# Eighteen small edits to a nanobody on an archaeal elongation factor

The target is elongation factor 1-beta from a Thermoproteota archaeon, a protein that helps its partner, elongation factor 1-alpha, swap spent GDP for fresh GTP. The sequence used here may be one domain of it. The binder is a nanobody, a single antibody domain that reaches its target mostly through three loops, CDR1, CDR2 and CDR3.

Everything below, structures and outcomes alike, was computed by a model; nothing was measured in a lab.

Target sequence: MGKVIVVAKVLPSDLSINLENLYQEVKSNLPENIELKGYKIEPVAFGLNSLKLFFAIPDNLEGGTSKIEEFLMKIKGIEQVEIEFISLL

Starting binder sequence: QVQLVESGGGLVQAGGSLRLSCAASGSISSIALRGWYRQAPGKQRELVAVITLGLVPYYADSVEGRSTISSDNAKNTVYLQLSSLKPEDTAVYYCNAKWSGPGSPRGSTRYWGQGTQVTVSS

Predicted starting complex, target first:
């Protein structure tokens, strides 16, 4: 059974949201069979940073990357989710 | 195009360590994933370790705890430090890079090096 690396870019709903805390909220609420391997905070525009999340999922996970997107959109403080990179390992 | 050159392989005693290097040249912007696979005689090529965006490692179970992958972006080079080597680690180790273009997270090209032999004697 193979693994897929998924990089998701998350934009906060408010500039005051602490992205480190948002990462911890994601980590604490991970669905079954989705691993969170790391993160990075990057500037996107003046005053706005993004949170990049690095997931590993089974290549046969029902829903695939949509399960990641649906999960992230339920987290309070997340405004937008974009899948930036997908690679089967 | 991208060229990948591995180095650092060789003969080592069981329990020893090696550091493999993979230098990339050519058009290397937007390389999102770099890493190492290996192939032992009579076996399929298997994942060893990868690093995504030069930041986040992922290790195969067989080497987790015994390996460290890292990158030096200034030198366009990725390293794999292997320790506590076992005869089962004997293989040709291949550097790999996967490039991701803008607007298409699945649209990518995968590049392979020529391989470097690692032989672990008992």
């Amino acid at each position: 059974m193979g693994k897929v690396i998924v990089v998701a870019k998350v934009l906060p709903s408010d500039l005051s949201i602490n992205l480190e805390n948002l990462y911890q909220e994601v980590k604490s609420n991970l669905p079954e069979n989705i691993e969170l391997k790391g993160y990075k905070i990057e500037p996107v525009a003046f005053g706005l940073n993004s949170l990049k999340l690095f997931f590993a999922i089974p290549d046969n996970l029902e829903g695939g990357t949509s399960k990641i997107e649906e999960f992230l959109m339920k987290i309070k403080g997340i405004e937008q989710v974009e899948i930036e990179f997908i690679s089967l390992l | 195009q991208v060229q990948l050159v591995e180095s650092g392989g060789g003969l080592v005693q069981a329990g020893g360590s090696l550091r493999l290097s993979c230098a990339a040249s050519g058009s290397i912007s937007s390389i999102a994933l770099r890493g190492w696979y290996r192939q032992a005689p009579g076996k399929q090529r298997e994942l060893v370790a990868v690093i995504t965006l030069g930041l986040v490692p992922y290790y195969a179970d067989s080497v987790e705890g015994r390996s460290t992958i890292s990158s030096d972006n200034a030198k366009n080079t990725v390293y794999l430090q292997l320790s506590s080597l076992k005869p089962e680690d004997t293989a040709v180790y291949y550097c790999n890079a996967k490039w991701s273009g803008p607007g298409s997270p699945r649209g990518s090209t995968r590049y392979w090096g020529q391989g470097t032999q690692v032989t672990v004697s008992s």

The site is mostly strand. On the target, Phe54, Phe85, Ile5, Ile86 and the chain's last residue, Leu89, offer greasy surface. Around them sit positive charges (Lys3, Lys37, Lys40, Lys52) and two negative ones (Glu42, Glu84). In the starting model, the binder's CDR1 and CDR2 covered much of the greasy area, while CDR3 ran along target residues 84 to 88. Edits were tried one candidate at a time, each on the incumbent, the best design so far.

## Glutamate in place of Leu53

Leu53 sits in CDR2, where it rested against the target's Phe54. The first candidate put glutamate there. With this edit, the binder was predicted to hold the target less firmly, and the starting design stayed the incumbent. The model settled on no trustworthy placement for Glu53. Giving up a greasy contact for a charge probably cost more than it returned in this setting.

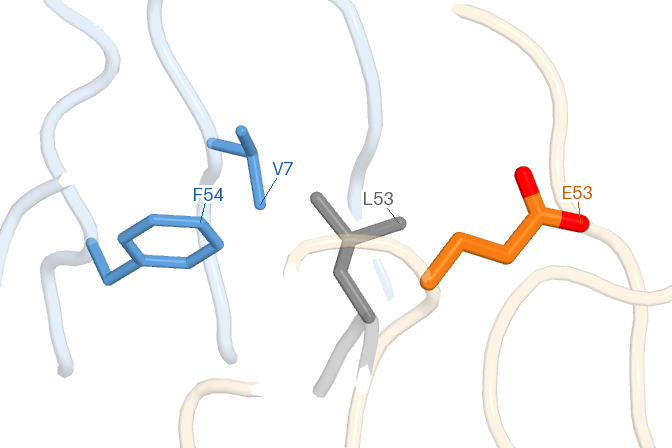
Glutamate (orange) in place of Leu53 (gray), with the target's Val7 and Phe54 in blue. Each close-up shows one of several predicted models, with close polar atoms joined by dashes; only those that persist from model to model count as bonds in the text.

## Threonine in place of Pro105, phenylalanine in place of Arg110

Both residues belong to CDR3. Pro105 lay against the target's Glu84 and shared a backbone-to-backbone hydrogen bond with Ile86; Arg110's side chain hydrogen-bonded to the backbone of Leu88. With both edits made, recognition of the target was predicted to deteriorate badly, so the incumbent stood. Neither new residue could be placed with confidence. Phenylalanine can't replace arginine's side-chain hydrogen bond, a likely part of the loss, but the pair can't be split.

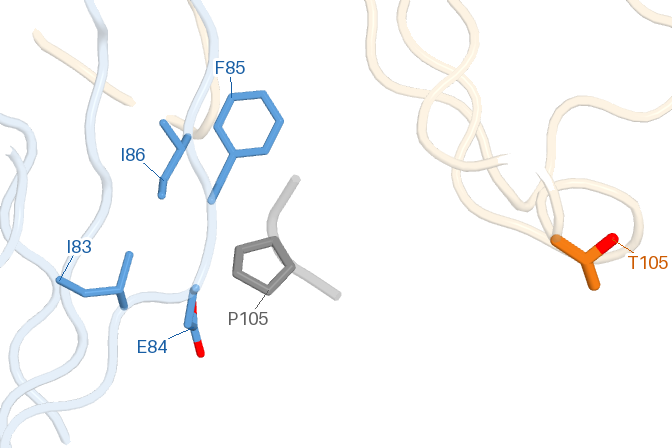
Threonine in place of Pro105, laid onto the earlier design's pose, with the target's Ile83, Glu84, Phe85 and Ile86.

## Glutamine in place of Leu55, arginine in place of Ser100

Leu55, in CDR2, lay along the target's Lys40, and Ser100, in CDR3, touched Phe85. For the variant with both edits, we'd expect binding to be far weaker than the incumbent's, which was kept. The model gave no reliable position for either side chain. Glutamine is a poorer greasy partner than leucine, which may have contributed, but this candidate doesn't show which edit did the harm.

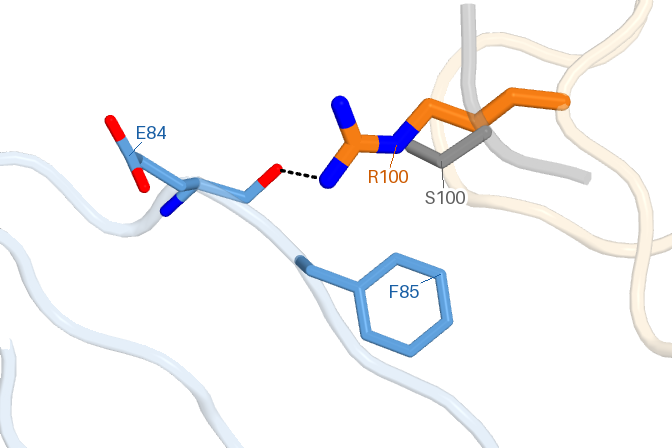
Arginine in place of Ser100, with the target's Glu84 and Phe85.

## Phenylalanine in place of Ser100, valine in place of Pro105

This candidate returned to two CDR3 positions: Ser100, beside the target's Phe85, and Pro105, with its contact to Glu84 and its backbone hydrogen bond to Ile86. Here the two edits sharply lowered predicted binding, and the incumbent was unchanged. Again, neither new side chain had a dependable placement. Phenylalanine is far larger and greasier than serine, so crowding is plausible, though valine may share the blame.

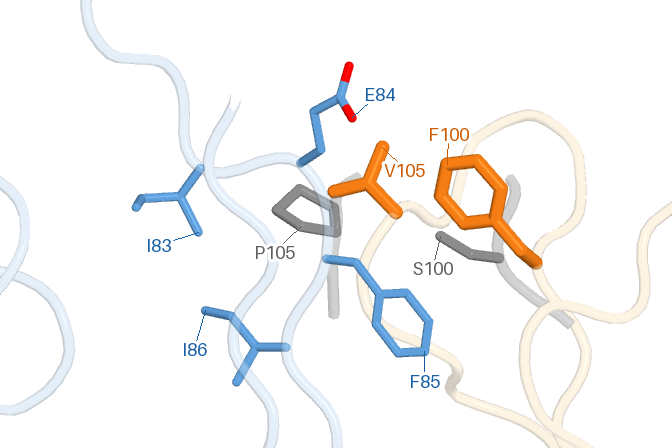
Valine in place of Pro105 and phenylalanine in place of Ser100, with the target's Ile83, Glu84, Phe85 and Ile86.

## Tyrosine in place of Arg106, phenylalanine in place of Arg110

Arg106 rested on the target's Ile86, and Arg110 held its hydrogen bond to the backbone of Leu88. Carrying both edits, the binder was predicted to attach to the target much less firmly, so the starting design remained the incumbent. The new contacts were too uncertain to read. The lost hydrogen bond at position 110 is one possible reason, but this pair alone can't separate the two changes.

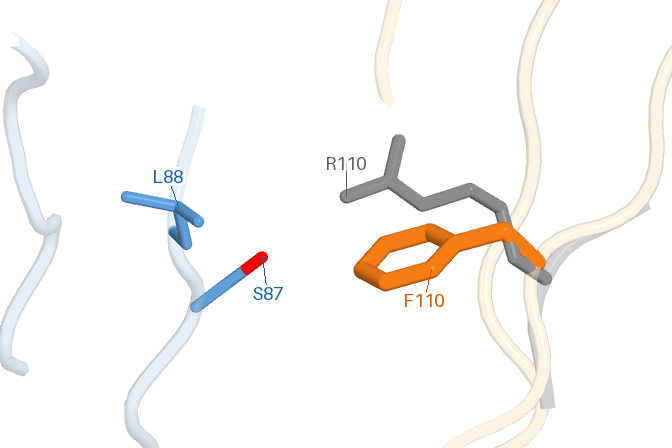
Phenylalanine in place of Arg110, laid onto the earlier design's pose, with the target's Ser87 and Leu88.

## Valine in place of Thr52, glutamate in place of Leu53

These neighbors sit in CDR2. Thr52 touched the target's Phe54 and Phe85, and Leu53 touched Phe54. In this model, the paired edits appeared to leave the binder better at binding the target, and the candidate became the new incumbent.

Val52 now rested on Ile5 and Phe54. Glu53 kept contact with Phe54 and formed a salt bridge with Lys52, despite lying near the like charges of Glu42 and Glu84. Elsewhere, Leu55 reached Phe54 and Arg110 gained a hydrogen bond to Ser87. Opposite charges probably helped, but Glu53 alone had fared worse, so the gain depended on having valine beside it.

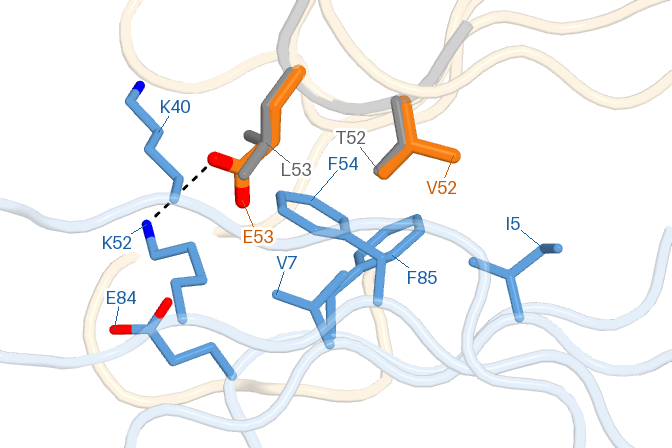
Glutamate in place of Leu53 and valine in place of Thr52, with the target's Ile5, Val7, Lys40, Lys52, Phe54, Glu84 and Phe85.

## Tyrosine in place of Lys98

Lys98, in CDR3, hydrogen-bonded to the target's Ser87 and lay against it. With tyrosine there, the binder was predicted to hold the target far less firmly, and the incumbent was retained. Tyr98 had no placement worth trusting. A bulky ring may simply suit this spot poorly.

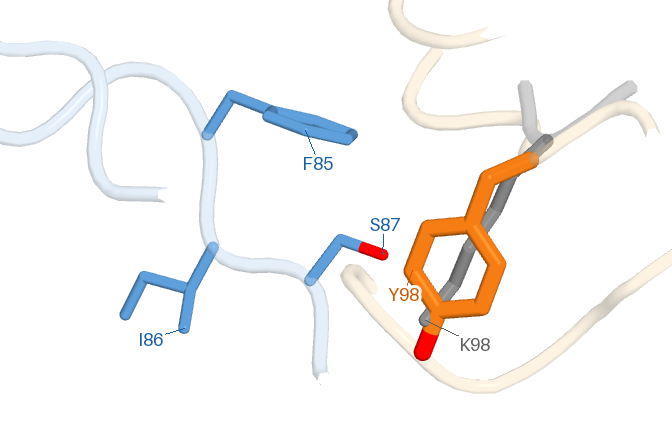
Tyrosine in place of Lys98, with the target's Phe85, Ile86 and Ser87.

## Isoleucine in place of Leu33

Leu33, in CDR1, sat against the target's Phe85. With isoleucine there, recognition of the target was predicted to continue essentially unaltered, and the incumbent was kept. Ile33 touched Ile5, Phe85 and Leu89, while Lys98 lost its contacts with Ser87 and Arg110 its hydrogen bond to the same residue. The two side chains are equally greasy and alike in size, which fits the small effect.

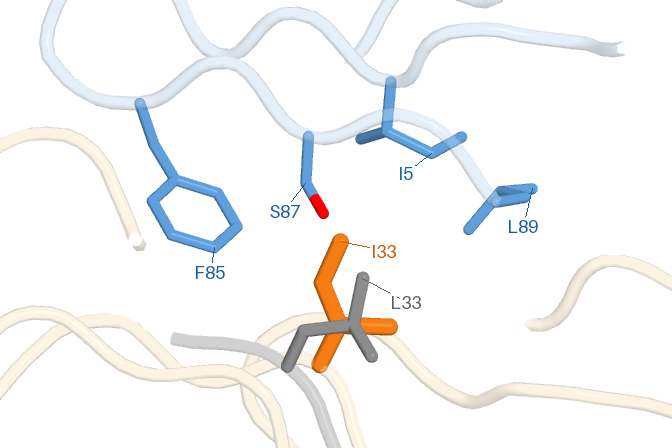
Isoleucine in place of Leu33, with the target's Ile5, Phe85, Ser87 and Leu89.

## Threonine in place of Pro57

Pro57, in CDR2, made no steady contact with the target. For the threonine variant, we'd expect binding to be stronger than the incumbent's, and it took over that role. Thr57 itself made only a glancing contact with Lys37. The clearer change was nearby, where Glu53 added a salt bridge with Lys40. That may account for the gain, but the contacts don't show how threonine brought it about.

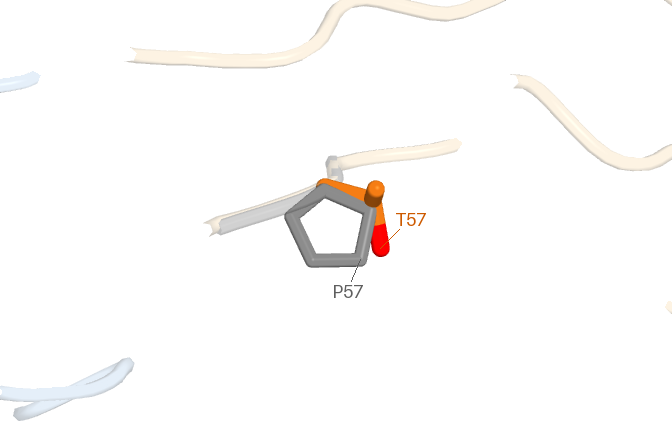
Threonine in place of Pro57, where no target residue is close enough to be drawn.

## Tyrosine in place of Arg106

Arg106 still rested on the target's Ile86. This candidate changed it alone. Here the edit kept predicted binding about steady, and the incumbent stayed. Tyr106 lay on Ile86 as arginine had. Both side chains are long enough to cover a greasy neighbor, which probably explains the tie.

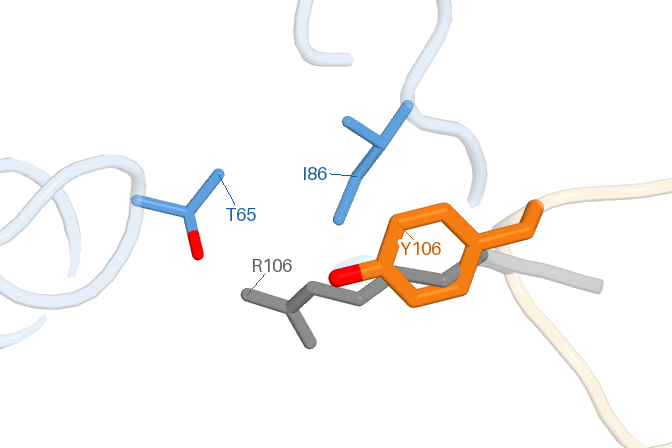
Tyrosine in place of Arg106, with the target's Thr65 and Ile86.

## Leucine in place of Val50, leucine in place of Tyr58

In CDR2, Val50 lay against the target's Leu89, and Tyr58 touched Ala56 and Leu89. Carrying both leucines, the binder was predicted to attach far less firmly, so the incumbent held its place. Leu50 still met Leu89, and Leu58 touched Ile5, Lys37 and Leu89. The contact list therefore doesn't explain the drop, and the two edits can't be told apart.

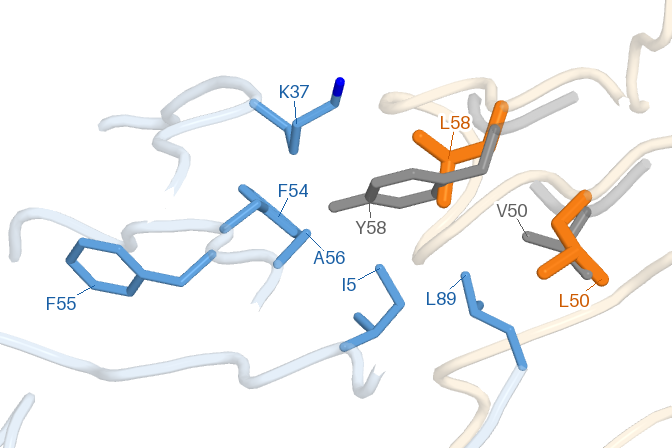
Leucine in place of Tyr58 and of Val50, with the target's Ile5, Lys37, Phe54, Phe55, Ala56 and Leu89.

## Tyrosine in place of Val56

Val56, in CDR2, rested on the target's Lys37 and Phe54. In this model, tyrosine there appeared to leave the binder much worse at binding the target, and the incumbent was kept. Tyr56 held on to Phe54 but not Lys37. Glu53 lost its salt bridge with Lys40, and contacts from Lys98 to Phe85 and Pro105 to Ile83 vanished. Tyrosine is much larger than valine and may have disturbed the fit.

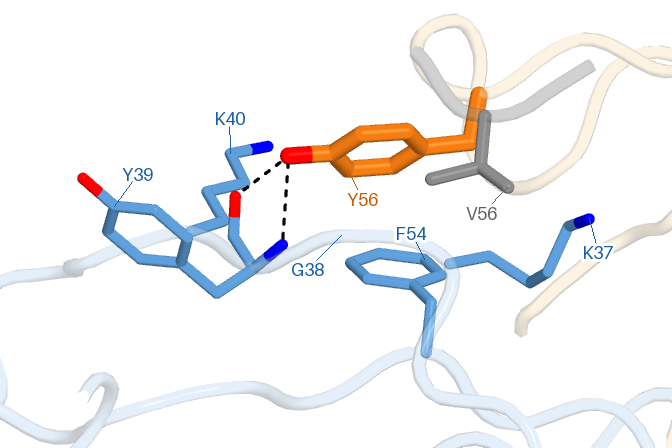
Tyrosine in place of Val56, with the target's Lys37, Gly38, Tyr39, Lys40 and Phe54.

## Tryptophan in place of Leu33

Leu33 was again in contact with the target's Phe85. With tryptophan there, the binder was predicted to hold the target far less firmly, leaving the incumbent in place. Trp33 actually touched more of the target: Ile5, Phe85, Ser87 and Leu89. But Val52 lost Ile5, and Pro105 lost Ile83 and Glu84. The likely culprit is size, with the big ring system displacing its neighbors.

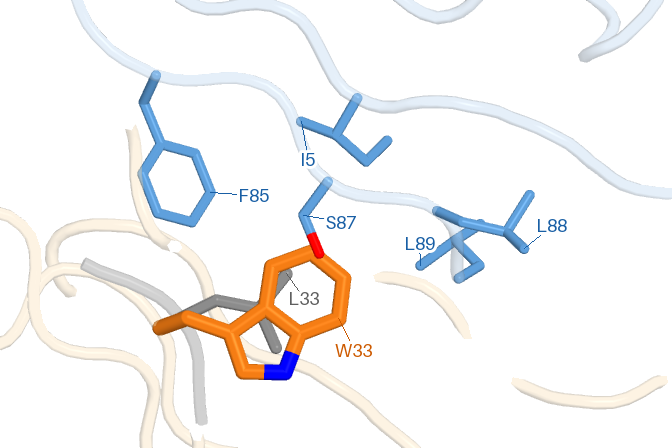
Tryptophan in place of Leu33, with the target's Ile5, Phe85, Ser87, Leu88 and Leu89.

## Glutamate in place of Lys98

In the incumbent, Lys98 lay against the target's Phe85 and Ser87, without the hydrogen bond seen at the start. Should glutamate replace it, recognition of the target was predicted to improve, so this candidate became the incumbent. Glu98 stayed on Phe85 and hydrogen-bonded to Ser87. That polar pairing is a reasonable explanation for the gain.

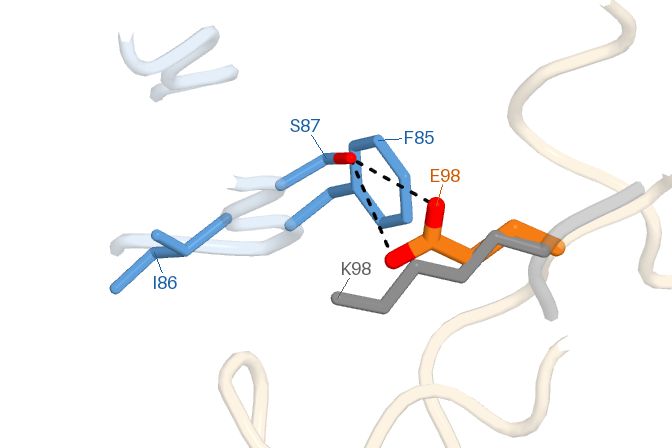
Glutamate in place of Lys98, with the target's Phe85, Ile86 and Ser87.

## Aspartate in place of Tyr58

Tyr58 lay over the target's Lys3 and Leu89. For the aspartate variant, we'd expect binding to be about on par with the incumbent's, which was retained. Asp58 made salt bridges with Lys3 and Lys37, and Thr57's backbone gained a hydrogen bond to Lys37. In exchange, the contact with Leu89 went, as did Ser100's with Phe85. New charge pairing probably offset lost greasy contact.

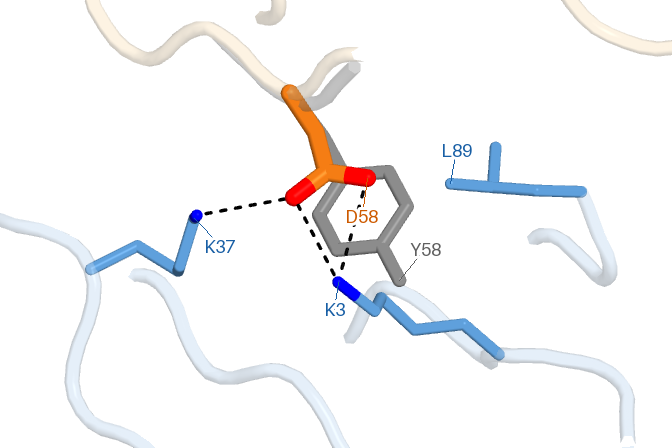
Aspartate in place of Tyr58, with the target's Lys3, Lys37 and Leu89.

## Leucine in place of Val50, aspartate in place of Ser100

Val50 rested on the target's Leu89. Ser100 touched Phe85, and its side chain hydrogen-bonded to the backbone of Glu84. Here the two edits lowered predicted binding a great deal, and the incumbent stood. Leu50 kept Leu89 and Asp100 kept Phe85, but the hydrogen bond was gone, along with contacts from Leu47, Leu55 and Tyr58. An acid near Glu84 risks repulsion, though leucine at 50 may be equally to blame.

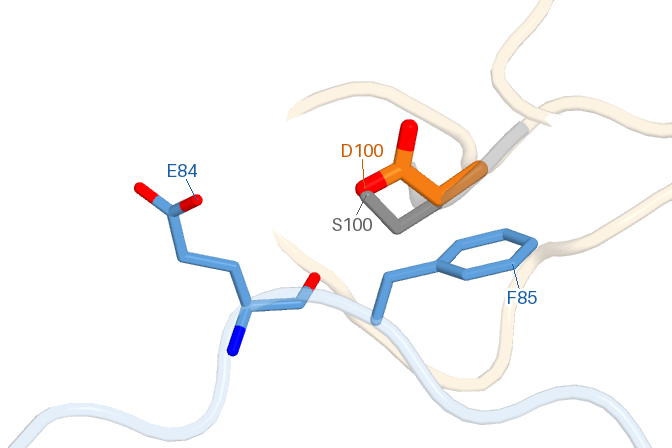
Aspartate in place of Ser100, with the target's Glu84 and Phe85.

## Lysine in place of Ser100

This candidate changed Ser100 alone, with the same contacts to the target's Phe85 and Glu84 at stake. Carrying lysine, the binder was predicted to attach with about equal firmness, and the incumbent stayed. Lys100 kept Phe85 but lost the hydrogen bond to Glu84's backbone. Its positive charge near that acid may have compensated.

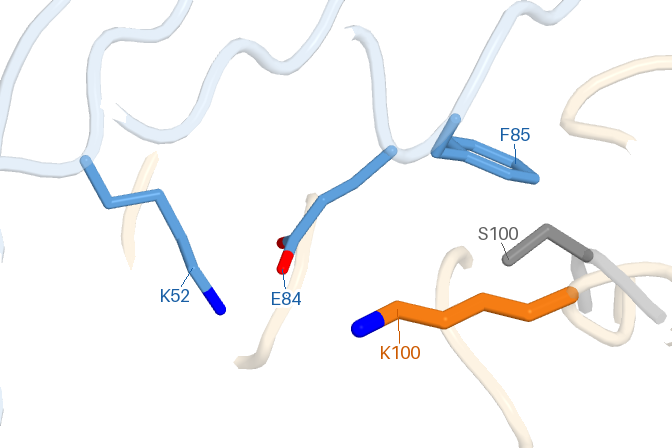
Lysine in place of Ser100, with the target's Lys52, Glu84 and Phe85.

## Tyrosine in place of Arg106, on the newer incumbent

Arg106 again lay on the target's Ile86. In this model, tyrosine appeared to leave the binder no better or worse at binding the target, and the incumbent was kept. Tyr106 stayed on Ile86 and added a hydrogen bond to Thr65, while Ser100 lost Phe85. The gain and the loss may roughly cancel.

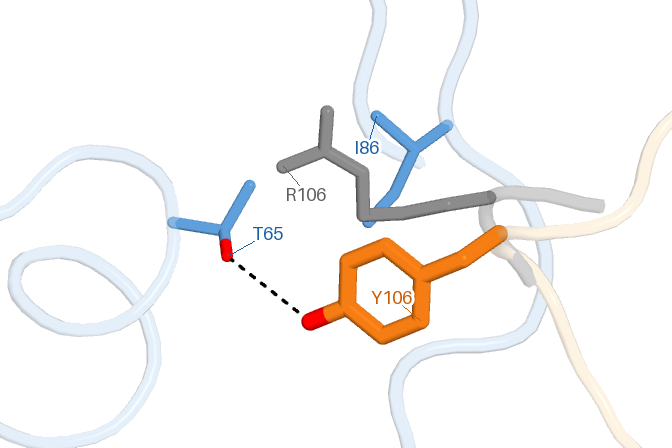
Tyrosine in place of Arg106, with the target's Thr65 and Ile86.

## The overall best

The best design was the one that brought in Glu98. It also carried Val52, Glu53 and Thr57, and was predicted to bind far better than the starting design, with a confidently modelled interface.

Final binder sequence: QVQLVESGGGLVQAGGSLRLSCAASGSISSIALRGWYRQAPGKQRELVAVIVEGLVTYYADSVEGRSTISSDNAKNTVYLQLSSLKPEDTAVYYCNAEWSGPGSPRGSTRYWGQGTQVTVSS

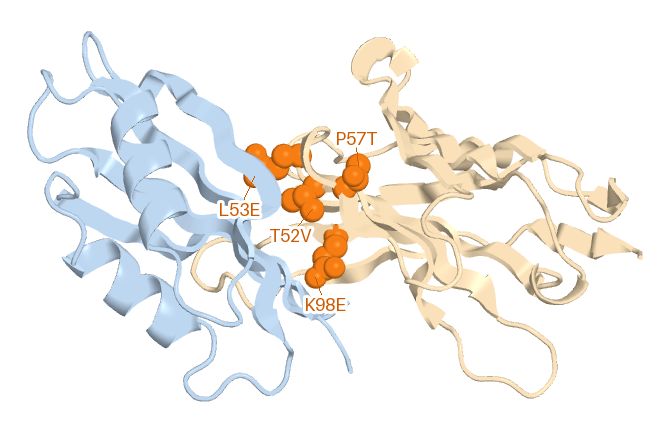
The whole final complex, with the target in pale blue, the binder in pale orange, and the side chains that differ from the start as orange spheres.

## What this target wants from a binder

The predictions favor a compact greasy core facing the target's Phe54, Phe85 and Leu89. At position 33, leucine or isoleucine served equally well, while tryptophan was too much. Position 56 favored valine over tyrosine. Val50 is best left alone: leucine there appeared in two poor candidates, though never by itself.

Around that core, the target's lysines favor acids on the binder. Glu53 could pair with Lys40 and Lys52, but only paid off with Val52 beside it. At position 58, aspartate matched tyrosine by pairing with Lys3 and Lys37.

In CDR3, position 98 favored glutamate, which can hydrogen-bond to Ser87, and disfavored tyrosine. Position 100 accepted serine or lysine; its other replacements failed only in company, so they remain in doubt. Position 106 took arginine or tyrosine. Arg110, which hydrogen-bonds to Ser87 and the backbone of Leu88, looks worth keeping: both candidates that lost it did far worse, and its partner in one of them, Tyr106, was harmless alone in later designs. Pro105 also seems safest kept, though it was never tested alone.

The broadest caution is about bulk. Large rings at positions 33, 56 and 98 were all predicted to weaken binding badly, even when, as with Trp33, the new side chain touched more of the target.